# A minibinder for a bacterial glyoxalase-family protein

The target is a bacterial member of the glyoxalase/bleomycin resistance protein/dioxygenase family.

Target sequence: MTVRFNHTIIAAKDKVRSARFLAELLGLPEPQPFGHFQAVKLDDGVSLDYIESSGDFPGQHYAFLVSDDVFDALIAKIRERGIQHWADPQGRHPGEINTHDGGRGVYFQDPSGHFMEAITVPYGGW

Starting binder, a 90-residue helical miniprotein: SKEAAERAKDELSKLFEEIRAALKAGDAERAKEAIKQYYETIKGLYYSEEVENAYKEALEKAEKGDKASVIRLLMQMLVAFKNAIRKMNQ

The two are predicted to dock like this:
Amino acid sequence: MTVRFNHTIIAAKDKVRSARFLAELLGLPEPQPFGHFQAVKLDDGVSLDYIESSGDFPGQHYAFLVSDDVFDALIAKIRERGIQHWADPQGRHPGEINTHDGGRGVYFQDPSGHFMEAITVPYGGW
Amino acid sequence: SKEAAERAKDELSKLFEEIRAALKAGDAERAKEAIKQYYETIKGLYYSEEVENAYKEALEKAEKGDKASVIRLLMQMLVAFKNAIRKMNQ
Repeated sequence: MTVRFNHTIIAAKDKVRSARFLAELLGLPEPQPFGHFQAVKLDDGVSLDYIESSGDFPGQHYAFLVSDDVFDALIAKIRERGIQHWADPQGRHPGEINTHDGGRGVYFQDPSGHFMEAITVPYGGW
Repeated sequence: SKEAAERAKDELSKLFEEIRAALKAGDAERAKEAIKQYYETIKGLYYSEEVENAYKEALEKAEKGDKASVIRLLMQMLVAFKNAIRKMNQ
């Protein structure tokens, strides 16, 4: 039995800005234009297809499982660029990371208002 | 109000940590009580059937010790809450 996630559409206020934001922070290839989308390609071939949406849209939560090296680079970029981040999803532990689950985790917001998370260990692995 | 929403976020952050600690300790009753308080804190400002259903499922998952599912359900509730507060402030 084989079922694998292949792609999804992510709403954005500015698709190029939001796609580049994520790709640069996670060390992914430069986003590519694809029809109406700006596509961010993950390591396993999954595509995040950013589309500009008019009007208001809900913030969504996106969590990425990353290697320790990617996490280190992410944190360095976050600090260098002065990007607001939190140890908790409620936003009450600013400028911190967490060590829940026996790994590391961090929350940040993308330019479109989505709630982003990077973790080095899957939830429940503790 | 904005003040009420900020106080709610403070309480939700504390409860989130309490829930994680209870789940780590295998203490389902402590986890369920904290999950109830988490839901009641949200409900005090924003009600939806979707959030209520997530809450009920989180209680079931906590009873079974399914830590990852509980955390994901708390995140669903939080995302819905944040979106509701954002729209109210527009």

The target's site combines strand residues, including H61, Y107, Q109 and F115, with loops bearing P58, G59, D88 to H93, H100, D101, Y123 and W126. The binder faces it mainly with helices 1 and 4.

All structures and binding effects here come from computation, not experiment. Each variant is compared with the template, the best design so far, and swaps always refer to binder residues.

## 1. E6→D

With E6→D, predicted affinity is similar to the template's. In helix 1, E6 forms a salt bridge and a backbone hydrogen bond with the target's R92, which the shorter aspartate only grazes. The binder's D10 also pairs with R92 and may cover the loss. E6 stays.

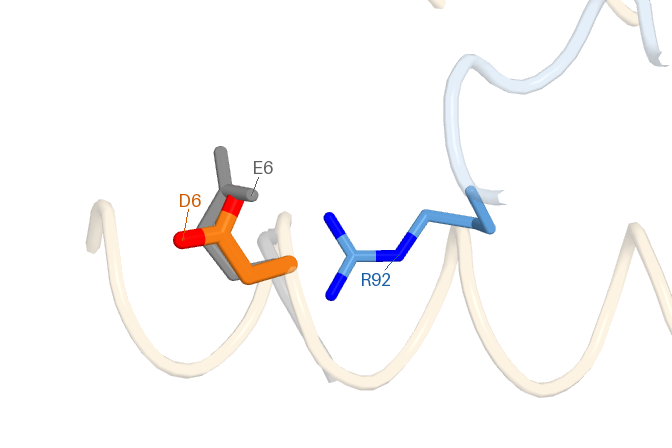
E6→D beside the target's R92, with the old side chain gray, the new one orange and target residues blue. In every panel, a dashed line is a polar contact in that particular model; the text counts only contacts that most of the models share.

## 2. F16→W, L78→V

The F16→W, L78→V variant is modelled as a better binder than the template. W16 keeps helix 1 against the target's P89 and Q90, while V78 in helix 4 largely withdraws from them. The smaller valine may make room for the broader ring, though neither swap is tested alone. Both enter the template.

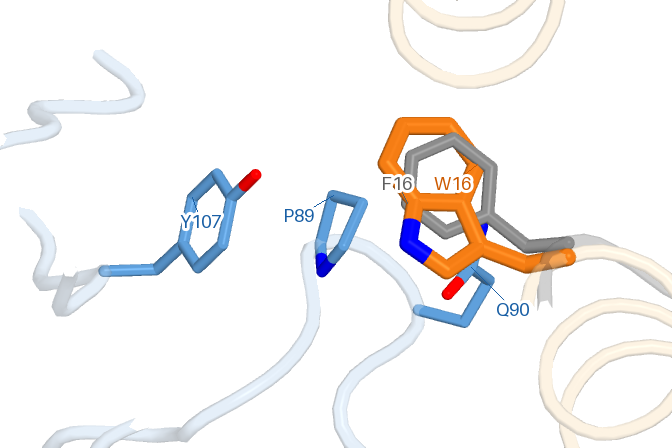
F16→W with the target's P89, Q90 and Y107.

## 3. N83→Y

N83→Y is predicted to leave a far poorer binder. N83 in helix 4 nestles against the target's P58, G59 and F115 and hydrogen-bonds to the G59 backbone. The variant cannot be placed reliably, perhaps because tyrosine is too bulky for such a close approach. N83 stays.

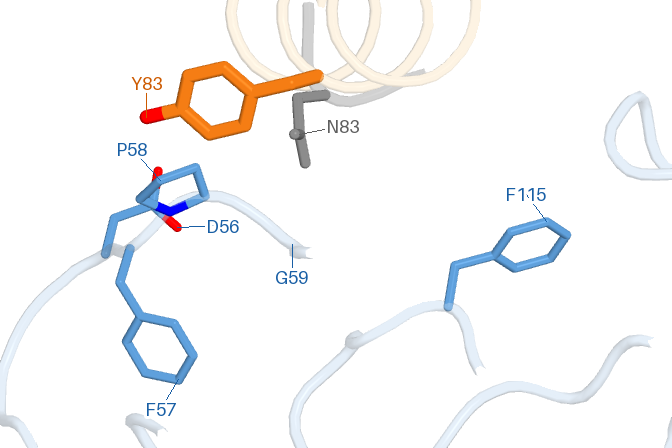
N83→Y among the target's D56, F57, P58, G59 and F115.

## 4. A68→F, R86→L

Given A68→F and R86→L, binding is expected to fall far short of the template's. In helix 4, A68 touches the target's Y123, while R86 now lies along G113 and F115 and hydrogen-bonds to the G113 backbone. No dependable complex emerges. Crowding at Y123 or loss of that bond could be responsible, and neither swap is kept.

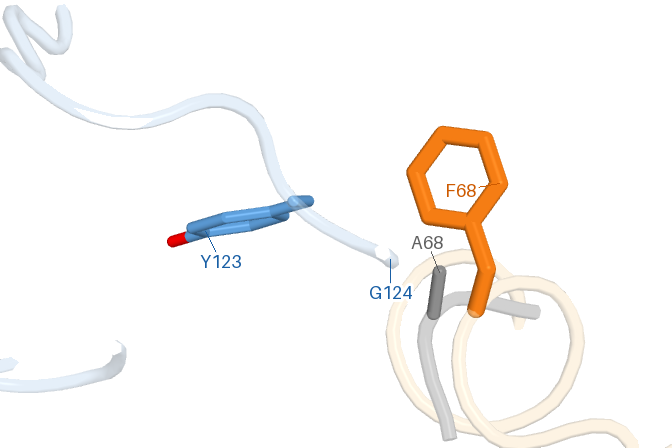
A68→F next to the target's Y123 and G124.

## 5. K67→S

Introduce K67→S and the prediction is a steep decline in binding. K67 in helix 4 rests on the target's W126 and hydrogen-bonds to its backbone. Serine is probably too short to do either, and the binder's position becomes uncertain. K67 stays.

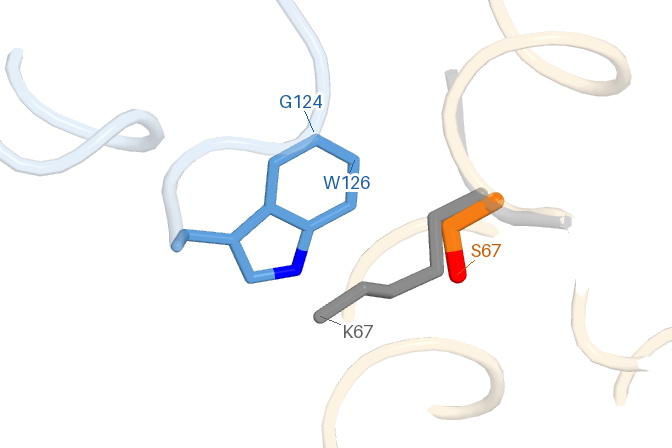
K67→S near the target's G124 and W126, with the variant laid onto the template's pose.

## 6. S13→E, V79→D

For S13→E with V79→D, computed affinity is much lower. S13 in helix 1 hydrogen-bonds to the target's D88, and V79 in helix 4 sits against its F115. The variant finds no clear placement. One new acid could repel D88, and the other could bury a charge beside an aromatic ring. Both are dropped.

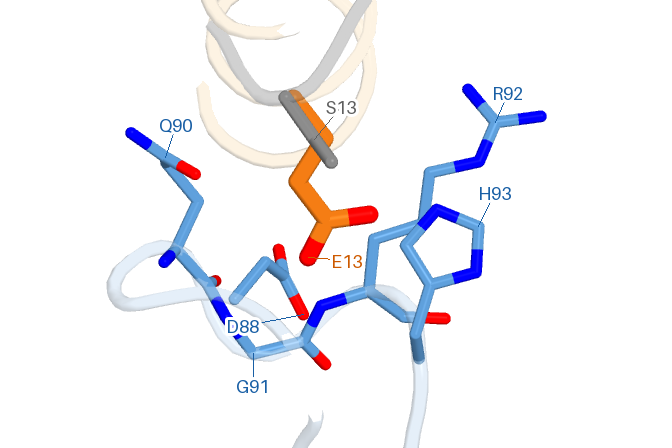
S13→E by the target's D88, Q90, R92 and H93, overlaid on the template's pose.

## 7. K14→G, E17→K, Y38→K

The K14→G, E17→K, Y38→K variant is modelled as a far worse binder, with no trustworthy pose. E17 in helix 1 hydrogen-bonds to the target's H100, and Y38 in helix 2 to its Q90. Lysines may reproduce neither bond. K14 has no lasting target contact, but glycine could loosen helix 1. The template is unchanged.

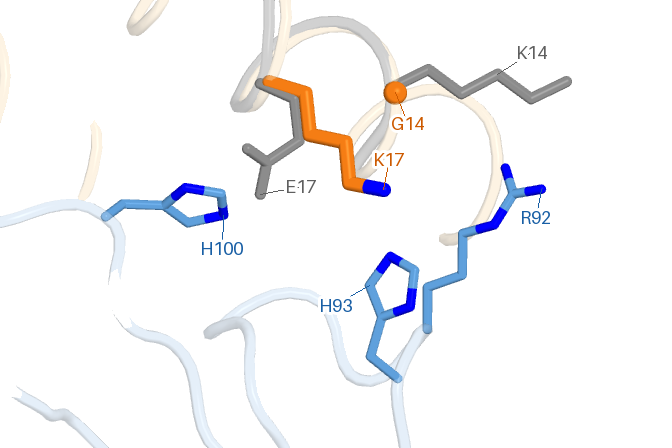
E17→K and K14→G with the target's R92, H93 and H100, overlaid on the template's pose.

## 8. W16→D, R86→K

W16→D with R86→K is predicted to weaken binding. D16 trades the ring's cover over the target's P89 and Q90 for a hydrogen bond to Q90. K86 stays positive but leaves G113 and F115, only brushing F57 and G59. The binder's R20 also loses its salt bridge to D101, and K67 its bond to W126, suggesting a wider shift. Neither swap is kept.

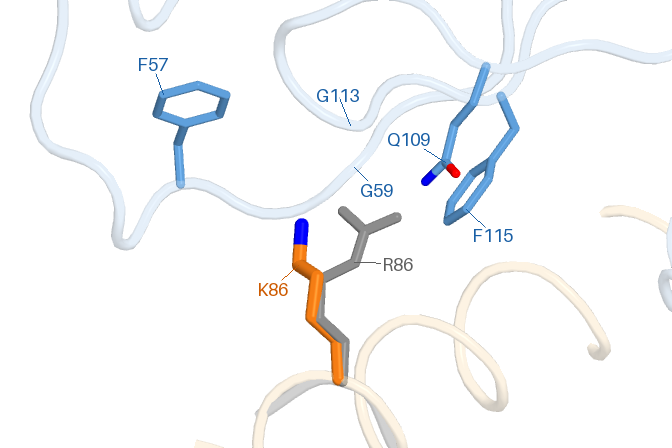
R86→K with the target's F57, G59, Q109, G113 and F115.

## 9. R86→L

Given R86→L alone, the variant is expected to bind much more weakly than the template, and its placement is unresolved. Leucine lacks arginine's reach and cannot donate a side-chain hydrogen bond to the target's G113, a likely cause. This swap could account for variant 4 by itself, leaving the effect of A68→F unknown. R86 stays.

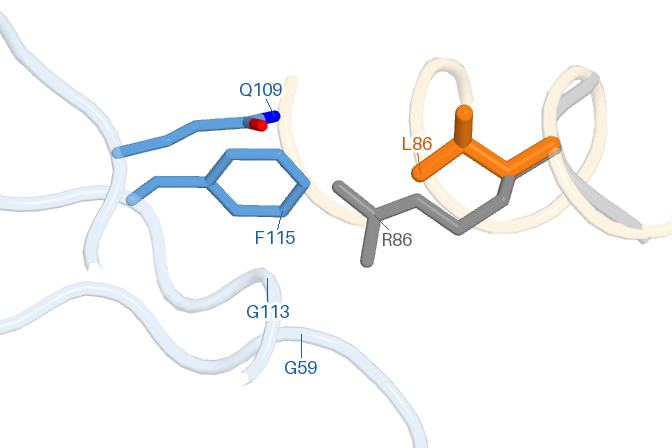
R86→L near the target's G59, Q109, G113 and F115, overlaid on the template's pose.

## 10. V78→L, K82→W, R86→I

Introduce V78→L, K82→W and R86→I, all in helix 4, and predicted binding declines. L78 regains the target's P89 and Q90. W82 keeps lysine's F115 contact and hydrogen bond to the P89 backbone, and also meets Q90. However, I86 only skims F115, and the binder's Y38 loses its bond to Q90. Losing arginine may outweigh the added packing. None is carried forward.

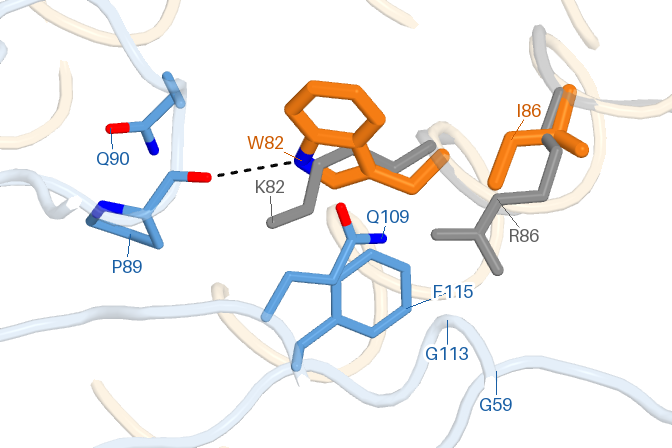
K82→W and R86→I with the target's P89, Q90, Q109, G113 and F115.

## 11. E17→V, K67→Q, V79→I

With E17→V, K67→Q and V79→I, modelled affinity is far lower and the complex is ill-defined. Valine cannot keep the hydrogen bond to the target's H100, glutamine is shorter than the lysine reaching W126, and isoleucine adds bulk against F115. The effects cannot be separated, and all are discarded.

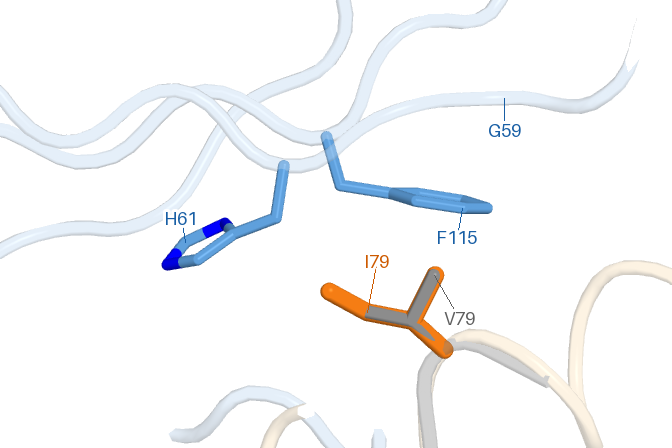
V79→I by the target's G59, H61 and F115, overlaid on the template's pose.

## 12. M75→F, R86→E

The M75→F, R86→E variant is predicted to be a much worse binder, without a settled pose. M75 in helix 4 fits among the target's H61, P89 and Y107, where a rigid ring may sit less easily. Glutamate at 86 reverses the charge and removes the donor to G113, which might be damage enough. The template stands.

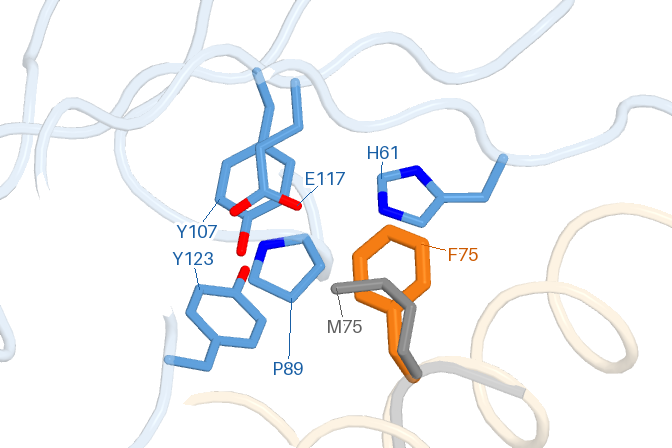
M75→F among the target's H61, P89, Y107, E117 and Y123.

## 13. W16→L, E17→T, M75→W

W16→L, E17→T and M75→W are computed to leave a far poorer binder, whose position is unclear. Leucine offers less surface to the target's P89 and Q90, threonine may not reach H100, and tryptophan may overfill the space by H61 and Y107. Any could contribute, and none is kept.

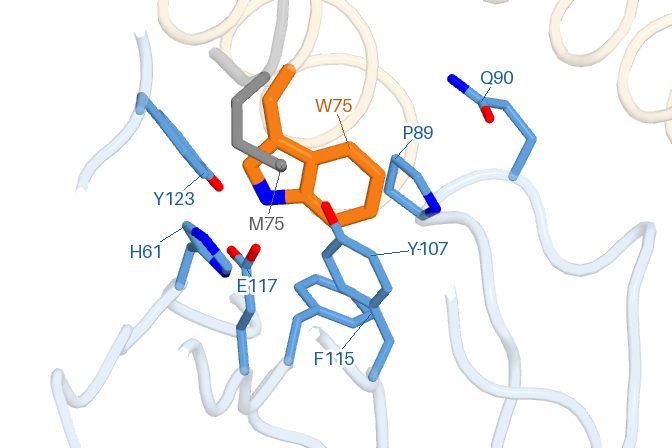
M75→W with the target's H61, P89, Y107, F115 and Y123, overlaid on the template's pose.

## 14. R20→A, R72→K

Given R20→A and R72→K, binding is expected to fall well below the template's. R20 in helix 1 lies against the target's H100 and W126 and forms a salt bridge with D101, which alanine cannot do. R72 in helix 4 leans on Y123, and lysine looks the milder change. With no reliable structure, the cause remains open. Both arginines stay.

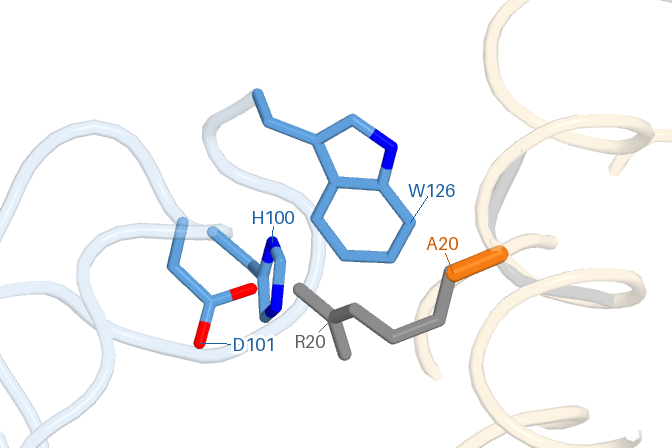
R20→A near the target's H100, D101 and W126, overlaid on the template's pose.

## 15. R20→Q, Y38→R

Introduce R20→Q with Y38→R and predicted binding drops sharply, with no convincing placement. Glutamine is polar but has no charge to pair with the target's D101. Arginine at 38 replaces the tyrosine that hydrogen-bonds to its Q90. Either change could matter, and the template keeps R20 and Y38.

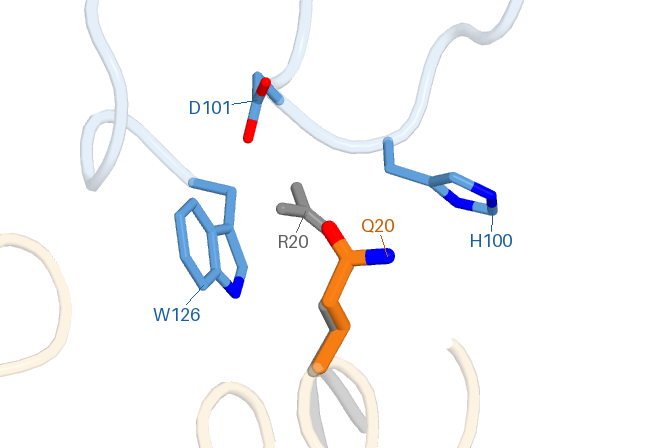
R20→Q beside the target's H100, D101 and W126, overlaid on the template's pose.

## 16. K82→M

With K82→M, predicted affinity is far higher. Methionine gives up the hydrogen bond to the target's P89 backbone but stays against F115, and the binder's V78 now settles onto P89 and Q90. A flexible, uncharged chain probably suits this largely nonpolar spot, avoiding the cost of stripping water from lysine. Tryptophan was also uncharged, but other swaps obscured its effect. M82 enters the template.

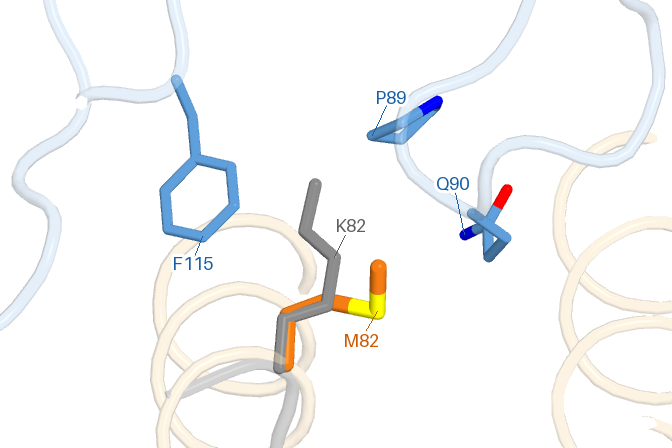
K82→M with the target's P89, Q90 and F115.

## 17. E6→D, K14→R, L73→A

The E6→D, K14→R, L73→A variant is modelled as a better binder than the template. D6 keeps the salt bridge to the target's R92. Positions 14 in helix 1 and 73 in helix 4 make no persistent target contact before or after, so the contacts do not explain the gain. E6→D alone was neutral on the starting design. All three are carried forward.

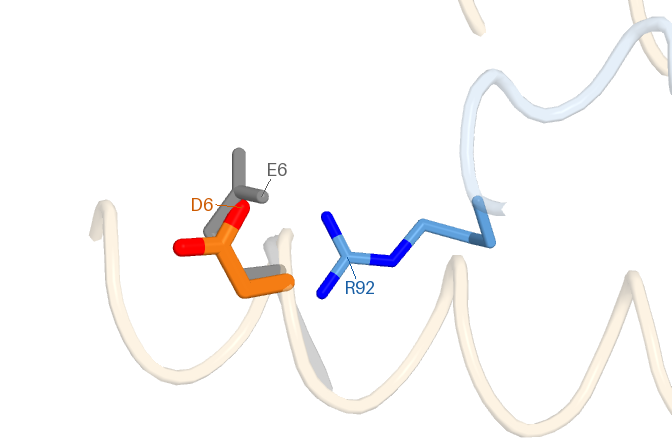
E6→D beside the target's R92.

## 18. R20→V, M75→Y

R20→V with M75→Y is predicted to leave a much poorer binder. V20 loses hold of the target's H100 and D101. Y75 gains hydrogen bonds to Y107, E117 and Y123 but leaves P89. The binder's W16 also loses contact with Q90 and R86 its bond to Q109, while M82 gains Q90. The new bonds apparently fail to offset the losses, and neither swap is kept.

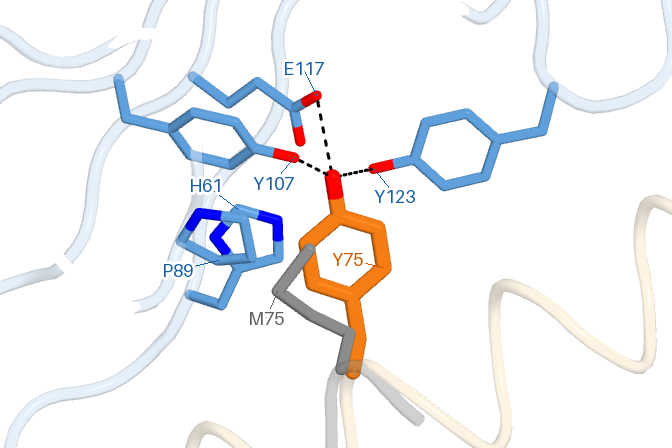
M75→Y with the target's H61, P89, Y107, E117 and Y123.

## 19. D6→E, S13→N

Given D6→E and S13→N, the variant is expected to roughly equal the template in binding. E6 holds the same salt bridge to the target's R92. N13 keeps serine's hydrogen bonds to D88 and H93 and adds one to Q90, without evident benefit. The template retains D6 and S13.

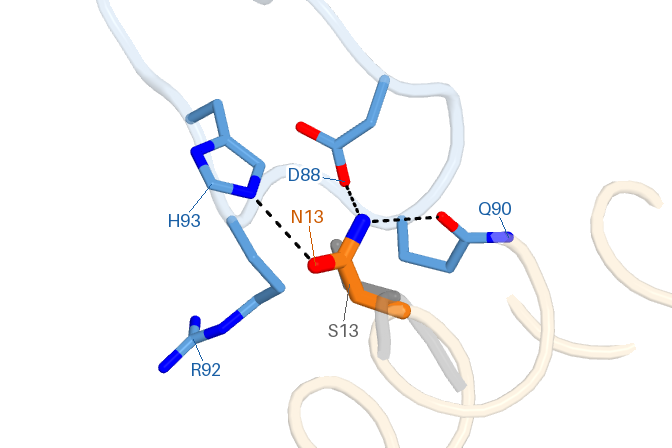
S13→N among the target's D88, Q90, R92 and H93.

## Final design

The best design is variant 17, carrying E6→D, K14→R, F16→W, L73→A, L78→V and K82→M. It is predicted to bind far better than the starting design, with a confidently modelled interface.

Final sequence: SKEAADRAKDELSRLWEEIRAALKAGDAERAKEAIKQYYETIKGLYYSEEVENAYKEALEKAEKGDKASVIRALMQMVVAFMNAIRKMNQ

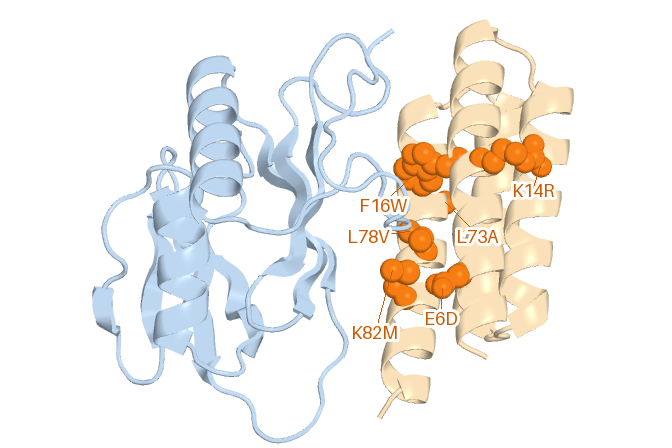
The whole final complex, with the target pale blue, the binder pale orange and side chains that differ from the start as orange spheres.

## What the target wants

The predictions favor a nonpolar center over the target's H61, P89, Q90, Y107 and F115, supplied by the binder's W16, M75, V78, V79 and M82. Methionine in place of lysine at 82 is the clearest single gain, while W16 and V78 are supported only as a pair.

Around this center they favor specific polar side chains. Single swaps support K67 reaching the target's W126, a compact N83 at its G59 backbone, and R86 at Q109 and G113. Evidence from combined swaps also favors R20 for the target's D101, E17 for H100 and Y38 for Q90. Either acid serves at binder position 6, opposite R92, and serine or asparagine appears acceptable at 13.

The predictions argue against shortening K67, putting a bulky ring at 83 or replacing R86. Rings at 75 and acids at 13, 16 or 79 also accompany weaker modelled binding, though always alongside other swaps. Extra hydrogen bonds alone do not ensure a better predicted binder.